Mutating an antibody Fv against an ABM domain-containing protein

The target was an ABM domain-containing protein from Pseudonocardiaceae, or possibly one domain of it: MIFIALKAKIRPEKRDEWLKGIAQYTADVNAEPGNISFEYFESTEHPNEFAILEAFVDSAAGEAHVAMDHVKKFFEWMPYQVAERPKIIYQELDGWNDMAEVTPAE

The starting Fv, numbered sequentially along each chain, was: VH: QVQLVQSGAEVKKPGSSVKVSCKASGGTFTDYSIHWVRQAPGQGLEWIGRIEPKDDETNYNQKFKGRATITADKSTSTAYMELSSLRSEDTAVYYCARSPKSREGLLDYWGQGTLVTVSS VL: QIQLTQSPSSLSASVGDRVTITCSASSSVLFMYWYQQKPGKAPKAWIYYNDDLESGVPSRFSGSGSGTDYTLTISSLQPEDFATYYCQQGFSESFTFGGGTKVEIK

Predicted starting complex, target first:
């Protein structure tokens, strides 16, 4: 599994447009055959600071992803949303594990 | 109370140039881009180009690149579009419109239009 | 450059009819915008971000679609709705308009 974490600071005046765009982009990425997940989150402590967690089945799926039209359109658009250059990390991982220490209370 | 007020109608000969002005009021001129769109009689809308007054960055429709020049004067909150080497096909109403940075892509306010007639 | 094809180019309808206008893009588009233009007047912003109504636009108007295929729908046509409607894509550096759809009284 290829795991990607991205952090982006969104310009305050772009917030509503960003939320519309990232919701649509999430739907488009989740429809890709090689996508395992694509999820976005906003910091509760720092408004307009977002994290994006992505997972793809393998490197070939990741390469196919960056070649898609909706991805190219998103990367043409994203520079006008961000206040500064986003930060990204990437790693090959086996996947998520359950935390044995935490079971929801009844 | 956002307003875009354009210069008056013009009659031009083929081969000449026209310069249309667009004075903006009711906002901060550097918080949006100014776009130029034309409409030939009985035809649809055609995008010419845009300018960001903050840094004078311009972009043009390839059809007009080399003939259209878009400029802005921040001190008077006025944008200009100059079209050179005029032909009869350039007869149209020329609109300016603004796109605010908060809703980039939307042309939220339009000028009244400027009729440019190109005739021999 | 993305081309937008509106369909139909014109239509005749009666007051109270449901009207649907389509806009097809030559490649994927993140946001579609719509404008209403009455004869002798400048266009007015009408719908943005695919489905958000501009202030003052009646709730009988709706936008929908994603990817390459977008629609503007009028649920019950009113006399003031007879106009030409344009779709548009672009966000900063390159804008494209559809050819327009003229809505006429039957």

Every structure and binding effect described here was computed rather than measured.

The first candidate carried VH Ser102Ile in CDR-H3, and its predicted binding was far weaker than that of the starting design, which served as the reference. The serine had only grazed target Glu13 and Glu17. The mutant could not be placed confidently on the target, so contacts offered no explanation, though a branched hydrocarbon may suit this acidic spot poorly.

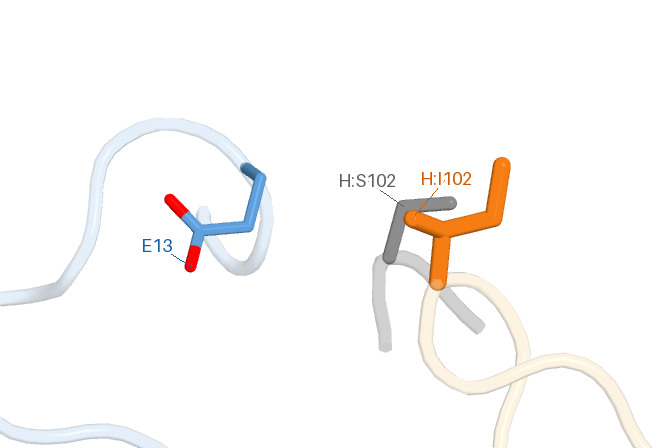
VH Ser102Ile beside target Glu13, with the old side chain in gray, the new one in orange and the target in blue. These views use one predicted model apiece and draw its polar contacts as dashes; the discussion ignores those that don't recur across predictions.

VL Asp52Thr, in CDR-L2, lowered predicted affinity. The aspartate had formed a salt bridge with target Lys20, whereas threonine offered that lysine a hydrogen bond. A neutral hydroxyl probably could not replace the attraction between opposite charges, and the aspartate stayed.

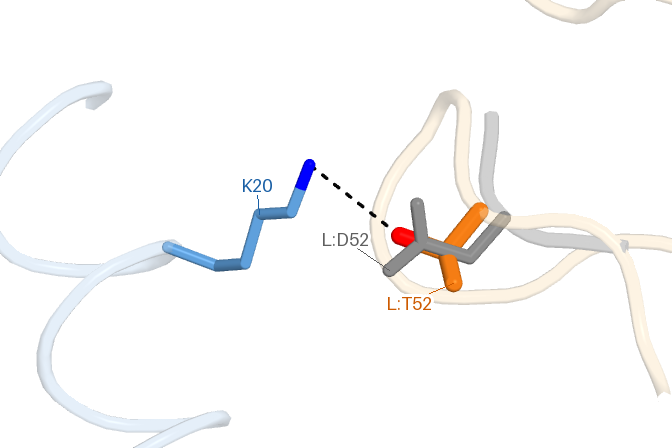
VL Asp52Thr beside target Lys20.

With VL Tyr49Arg, also in CDR-L2, the candidate came out far behind in the prediction. The tyrosine had hydrogen-bonded to target Glu17 while lying against both Glu17 and Lys20. Arginine gave no reliable model of the complex. Although it could in principle pair with the glutamate, its flexible chain may be a poor substitute for a ring spanning both residues.

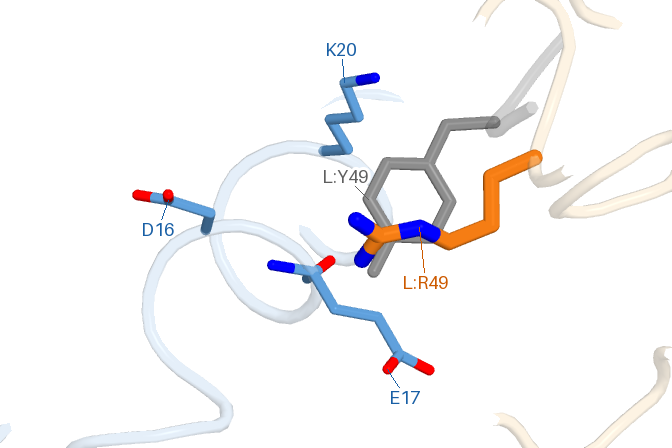
VL Tyr49Arg with target Asp16, Glu17 and Lys20.

The next candidate combined VL Leu30His and VL Phe31Lys in CDR-L1, and predicted binding was much weaker. The leucine had rested against target Gly21, Gln24 and Trp77, and the phenylalanine against Glu17, Lys20, Gly21 and Trp77. No dependable binding arrangement emerged. Polar replacements plausibly covered the glycine and tryptophan less well, but the two effects could not be separated.

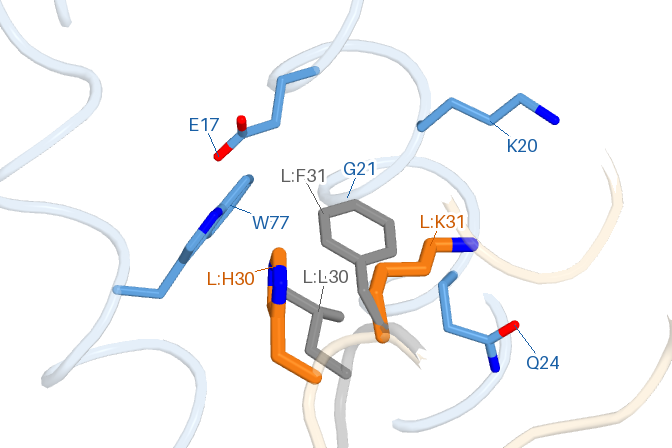
VL Leu30His and VL Phe31Lys, overlaid on the reference's pose, with target Glu17, Lys20, Gly21, Gln24 and Trp77.

Pairing VL Phe31Trp with VL Glu93Asp in CDR-L3 was expected to reduce affinity greatly. The tryptophan gained a hydrogen bond to target Glu17 and reached Gln24, but no longer lay against Trp77. The shorter aspartate lost the glutamate's hydrogen bond and packing with target Tyr80. VL Leu30 also left target Gly21 and Gln24, and VH Lys101 lost its backbone hydrogen bond to target Lys14. Either mutation could have caused this wider disturbance.

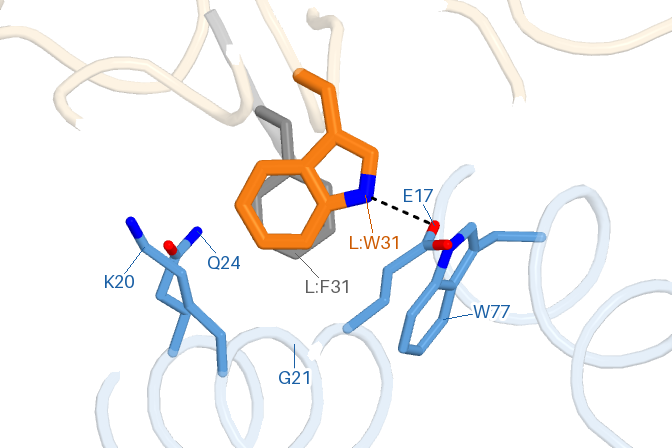
VL Phe31Trp among target Glu17, Lys20, Gly21, Gln24 and Trp77.

For VL Ser28Gln with VL Phe31Gln, both in CDR-L1, predicted affinity was far lower. The serine had only brushed target Asp69, His70 and Lys73, while the phenylalanine had spanned the surface from Glu17 to Trp77. Loss of the ring was a plausible cause, but with two mutations and no trustworthy structure, that remained an inference. The starting design was still the reference.

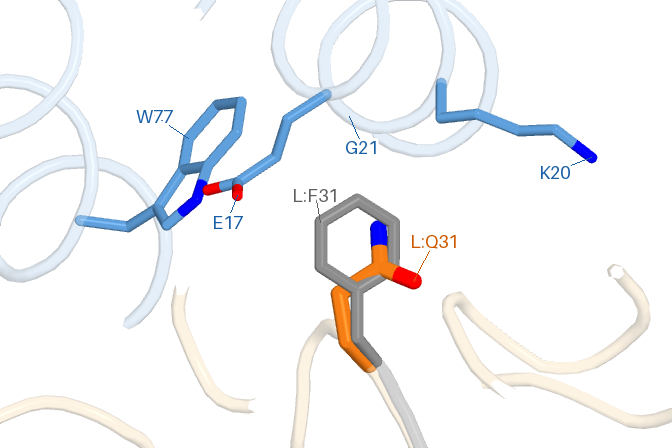
VL Phe31Gln, overlaid on the reference's pose, with target Glu17, Lys20, Gly21 and Trp77.

VL Leu30Phe, in the same loop, made predicted binding stronger. Like leucine, phenylalanine touched target Gly21 and Trp77, but it also reached Lys73 and Phe74, and a backbone hydrogen bond replaced the packing against Gln24. Nearby, VL Ser28 settled against target Lys73 with a backbone hydrogen bond, and VL Asn50 hydrogen-bonded to target Gln24. The larger, flat ring appeared to bridge two helical stretches of the target more fully. This candidate became the reference.

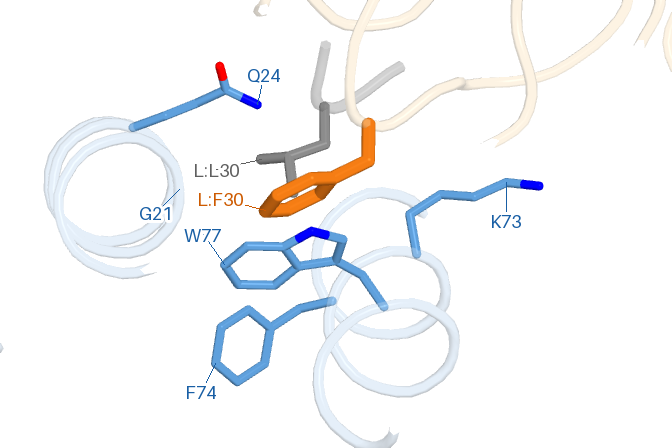
VL Leu30Phe with target Gly21, Gln24, Lys73, Phe74 and Trp77.

At the adjacent position, VL Phe31Leu came out far behind the new reference in the prediction. Leucine kept contact with target Glu17 and Lys20 but lost Gly21 and Trp77. Its neighbors rearranged: VL Phe30 gave up target Gly21 and Gln24 and met Tyr25, VL Ser28 traded packing against target Lys73 for a hydrogen bond to Asp28, and VL Ile2 touched that lysine. Hydrophobicity alone was apparently insufficient here without the phenyl ring's shape.

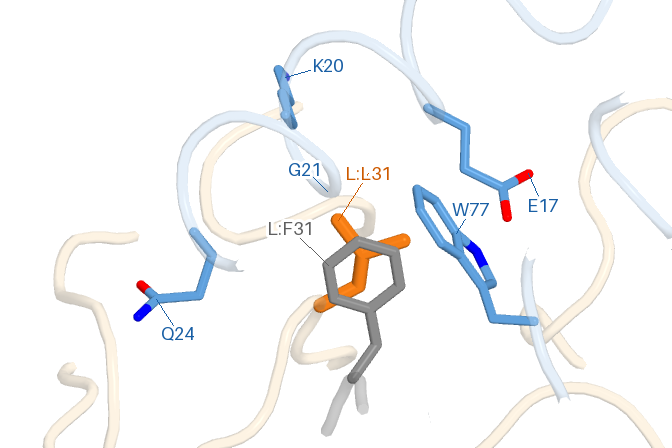
VL Phe31Leu among target Glu17, Lys20, Gly21, Gln24 and Trp77.

Predicted affinity was much lower with VL Tyr49Gln. Glutamine can donate a hydrogen bond, as the tyrosine did to target Glu17, yet the modelled complex was too uncertain to interpret. Taken with the arginine result, this suggested that the ring's packing against target Glu17 and Lys20 mattered alongside its polar tip.

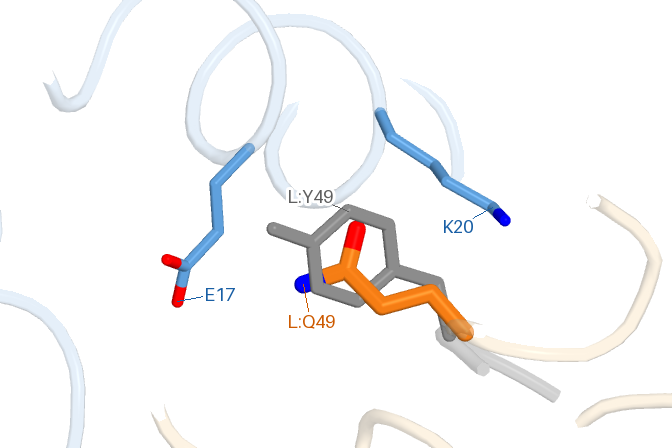
VL Tyr49Gln beside target Glu17 and Lys20.

A candidate joining VH Leu107Ile in CDR-H3 with VL Phe91Leu in CDR-L3 had higher predicted affinity. Neither residue at VH 107 made lasting contact with the target, and VL Leu91 lay against target Glu76, Trp77 and Tyr80 just as phenylalanine had. The contacts therefore did not explain the gain, and neither mutation could be credited alone. Both were carried into the new reference.

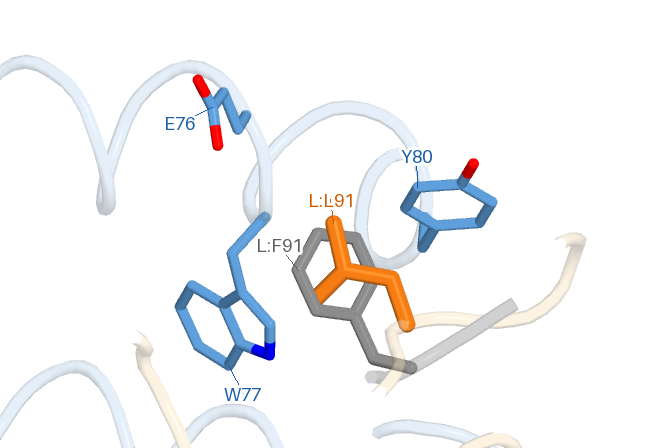
VL Phe91Leu with target Glu76, Trp77 and Tyr80.

VL Ser28Val left predicted binding about the same. Valine preserved the packing and backbone hydrogen bond with target Lys73 and added contact with Asp69. The serine hydroxyl thus seemed dispensable, as would suit a bond made through the backbone. The reference kept serine.

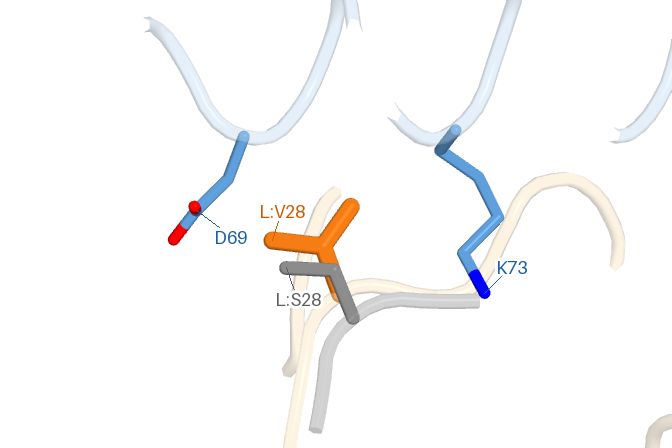
VL Ser28Val beside target Asp69 and Lys73.

Adding a hydroxyl through VL Phe30Tyr weakened predicted binding. Tyrosine retained all of phenylalanine's contacts and added a hydrogen bond to the backbone of target Gly21, but VH Lys101 lost its backbone hydrogen bond to target Lys14. The cost of burying a polar group, or a small shift of the Fv, may have outweighed the new bond.

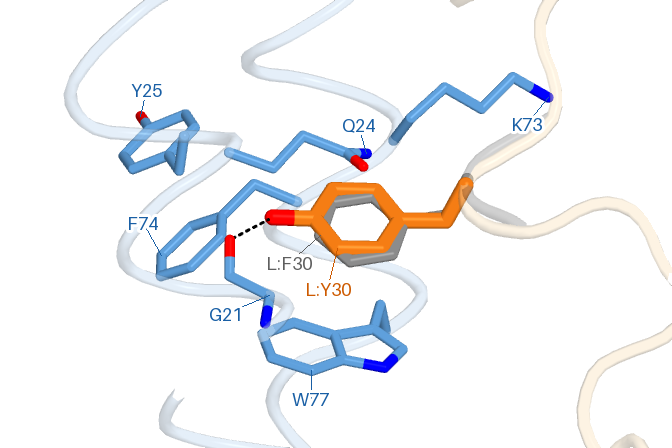
VL Phe30Tyr with target Gly21, Gln24, Tyr25, Lys73, Phe74 and Trp77.

Together, VH Glu104Asp in CDR-H3 and VL Phe30Leu were expected to reduce affinity sharply. The aspartate kept the salt bridge to target Lys14 but sat near the like charge of Glu17. The leucine packed against only target Gln24 and Trp77, and the supporting contacts of VL Ser28 and VL Asn50 disappeared, although VL Glu93 hydrogen-bonded to target Tyr80. Both repulsion and lost packing could have contributed.

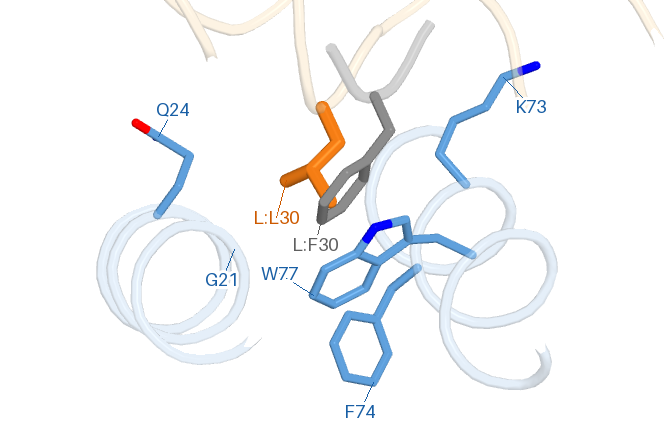
VL Phe30Leu with target Gly21, Gln24, Lys73, Phe74 and Trp77.

VL Phe30Leu alone also fell far behind in the prediction. Leucine returned to its original contacts, giving up target Lys73 and Phe74, while VL Ser28 and VL Asn50 again disengaged. VL Glu93 recovered its starting hydrogen bond to target Tyr80, evidently without compensating. This reversion was enough for a large predicted loss with no change at VH 104.

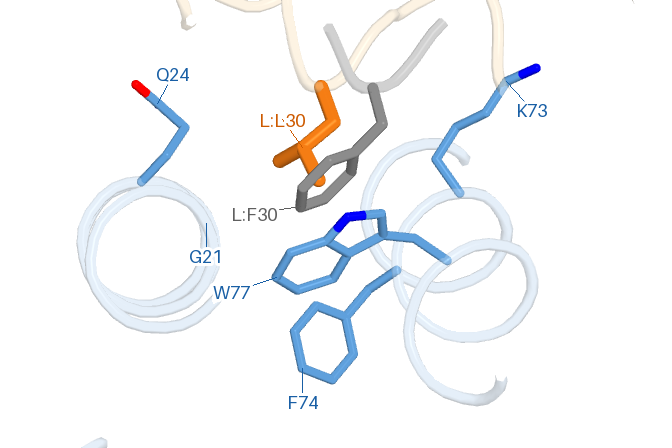
VL Phe30Leu among target Gly21, Gln24, Lys73, Phe74 and Trp77.

When VL Phe30Leu was combined with VL Asp52Lys, predicted binding was far weaker, and no credible pose was found. Besides removing the ring, this candidate put a positive charge where aspartate had paired with target Lys20. Repulsion was plausible, but its share was unknown because the leucine was already costly alone.

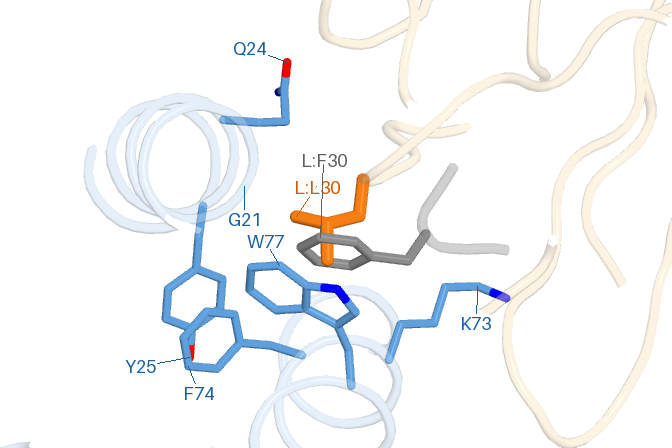
VL Phe30Leu with target Gly21, Gln24, Tyr25, Lys73, Phe74 and Trp77.

VL Phe30Leu with VL Asp51Asn, in CDR-L2, gave much lower predicted affinity. Asparagine replaced a salt bridge to target Lys20 with a hydrogen bond, and the losses around VL 30 recurred. VH Glu104 and VL Glu93 both gained contact with target Tyr80. The cost of removing the charge could not be separated from that of removing the ring.

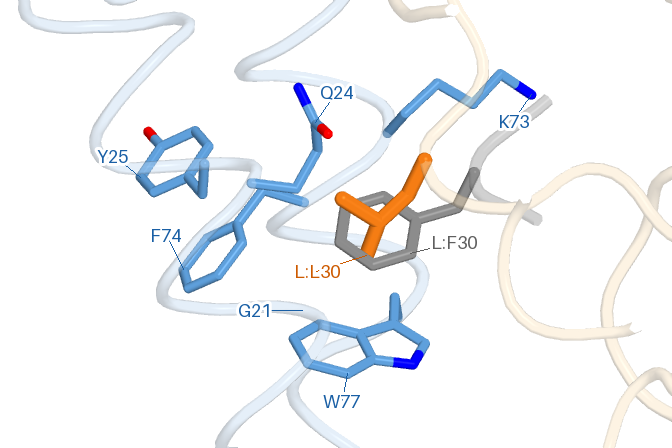
VL Phe30Leu among target Gly21, Gln24, Tyr25, Lys73, Phe74 and Trp77.

The candidate bearing VL Phe31Lys and VL Leu91Met came out far behind in the prediction. Both replaced residues had touched target Trp77, and the new contacts could not be modelled with confidence. Exchanging a ring for a charge was the more drastic chemical change, but methionine was never tested alone.

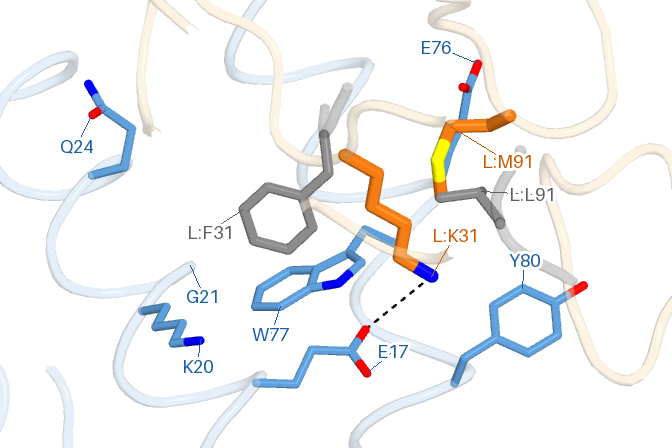
VL Phe31Lys and VL Leu91Met with target Glu17, Lys20, Gly21, Gln24, Glu76, Trp77 and Tyr80.

The best design overall carried VL Leu30Phe, VL Phe91Leu and VH Leu107Ile, and its predicted binding was far stronger than that of the starting Fv: VH: QVQLVQSGAEVKKPGSSVKVSCKASGGTFTDYSIHWVRQAPGQGLEWIGRIEPKDDETNYNQKFKGRATITADKSTSTAYMELSSLRSEDTAVYYCARSPKSREGLIDYWGQGTLVTVSS VL: QIQLTQSPSSLSASVGDRVTITCSASSSVFFMYWYQQKPGKAPKAWIYYNDDLESGVPSRFSGSGSGTDYTLTISSLQPEDFATYYCQQGLSESFTFGGGTKVEIK

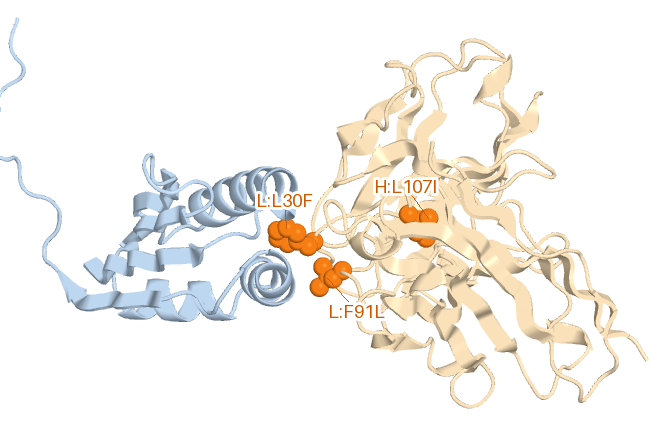
The whole final complex, with the target in pale blue, the Fv in pale orange and the side chains that differ from the start as orange spheres.

The predictions favored an interface carried mainly by VL, with phenylalanines at VL 30 and 31 covering target Gly21 and Trp77, and the former reaching Lys73 and Phe74. They also favored tyrosine at VL 49 against target Glu17 and a negative charge at VL 52 facing target Lys20. VL Asp51 shared that lysine, and VH Lys101 and VH Glu104 held target Lys14, though their separate contributions were untested. Leucine at VL 91 suited target Glu76, Trp77 and Tyr80, at least alongside VH Ile107, while VL 28 accepted serine or valine.

The predictions disfavored leucine at VL 30 or 31, tyrosine at VL 30, flexible polar residues at VL 49, threonine at VL 52 and isoleucine at VH 102. Overall, they favored well-fitted rings and preserved charge pairing over extra hydrogen bonds.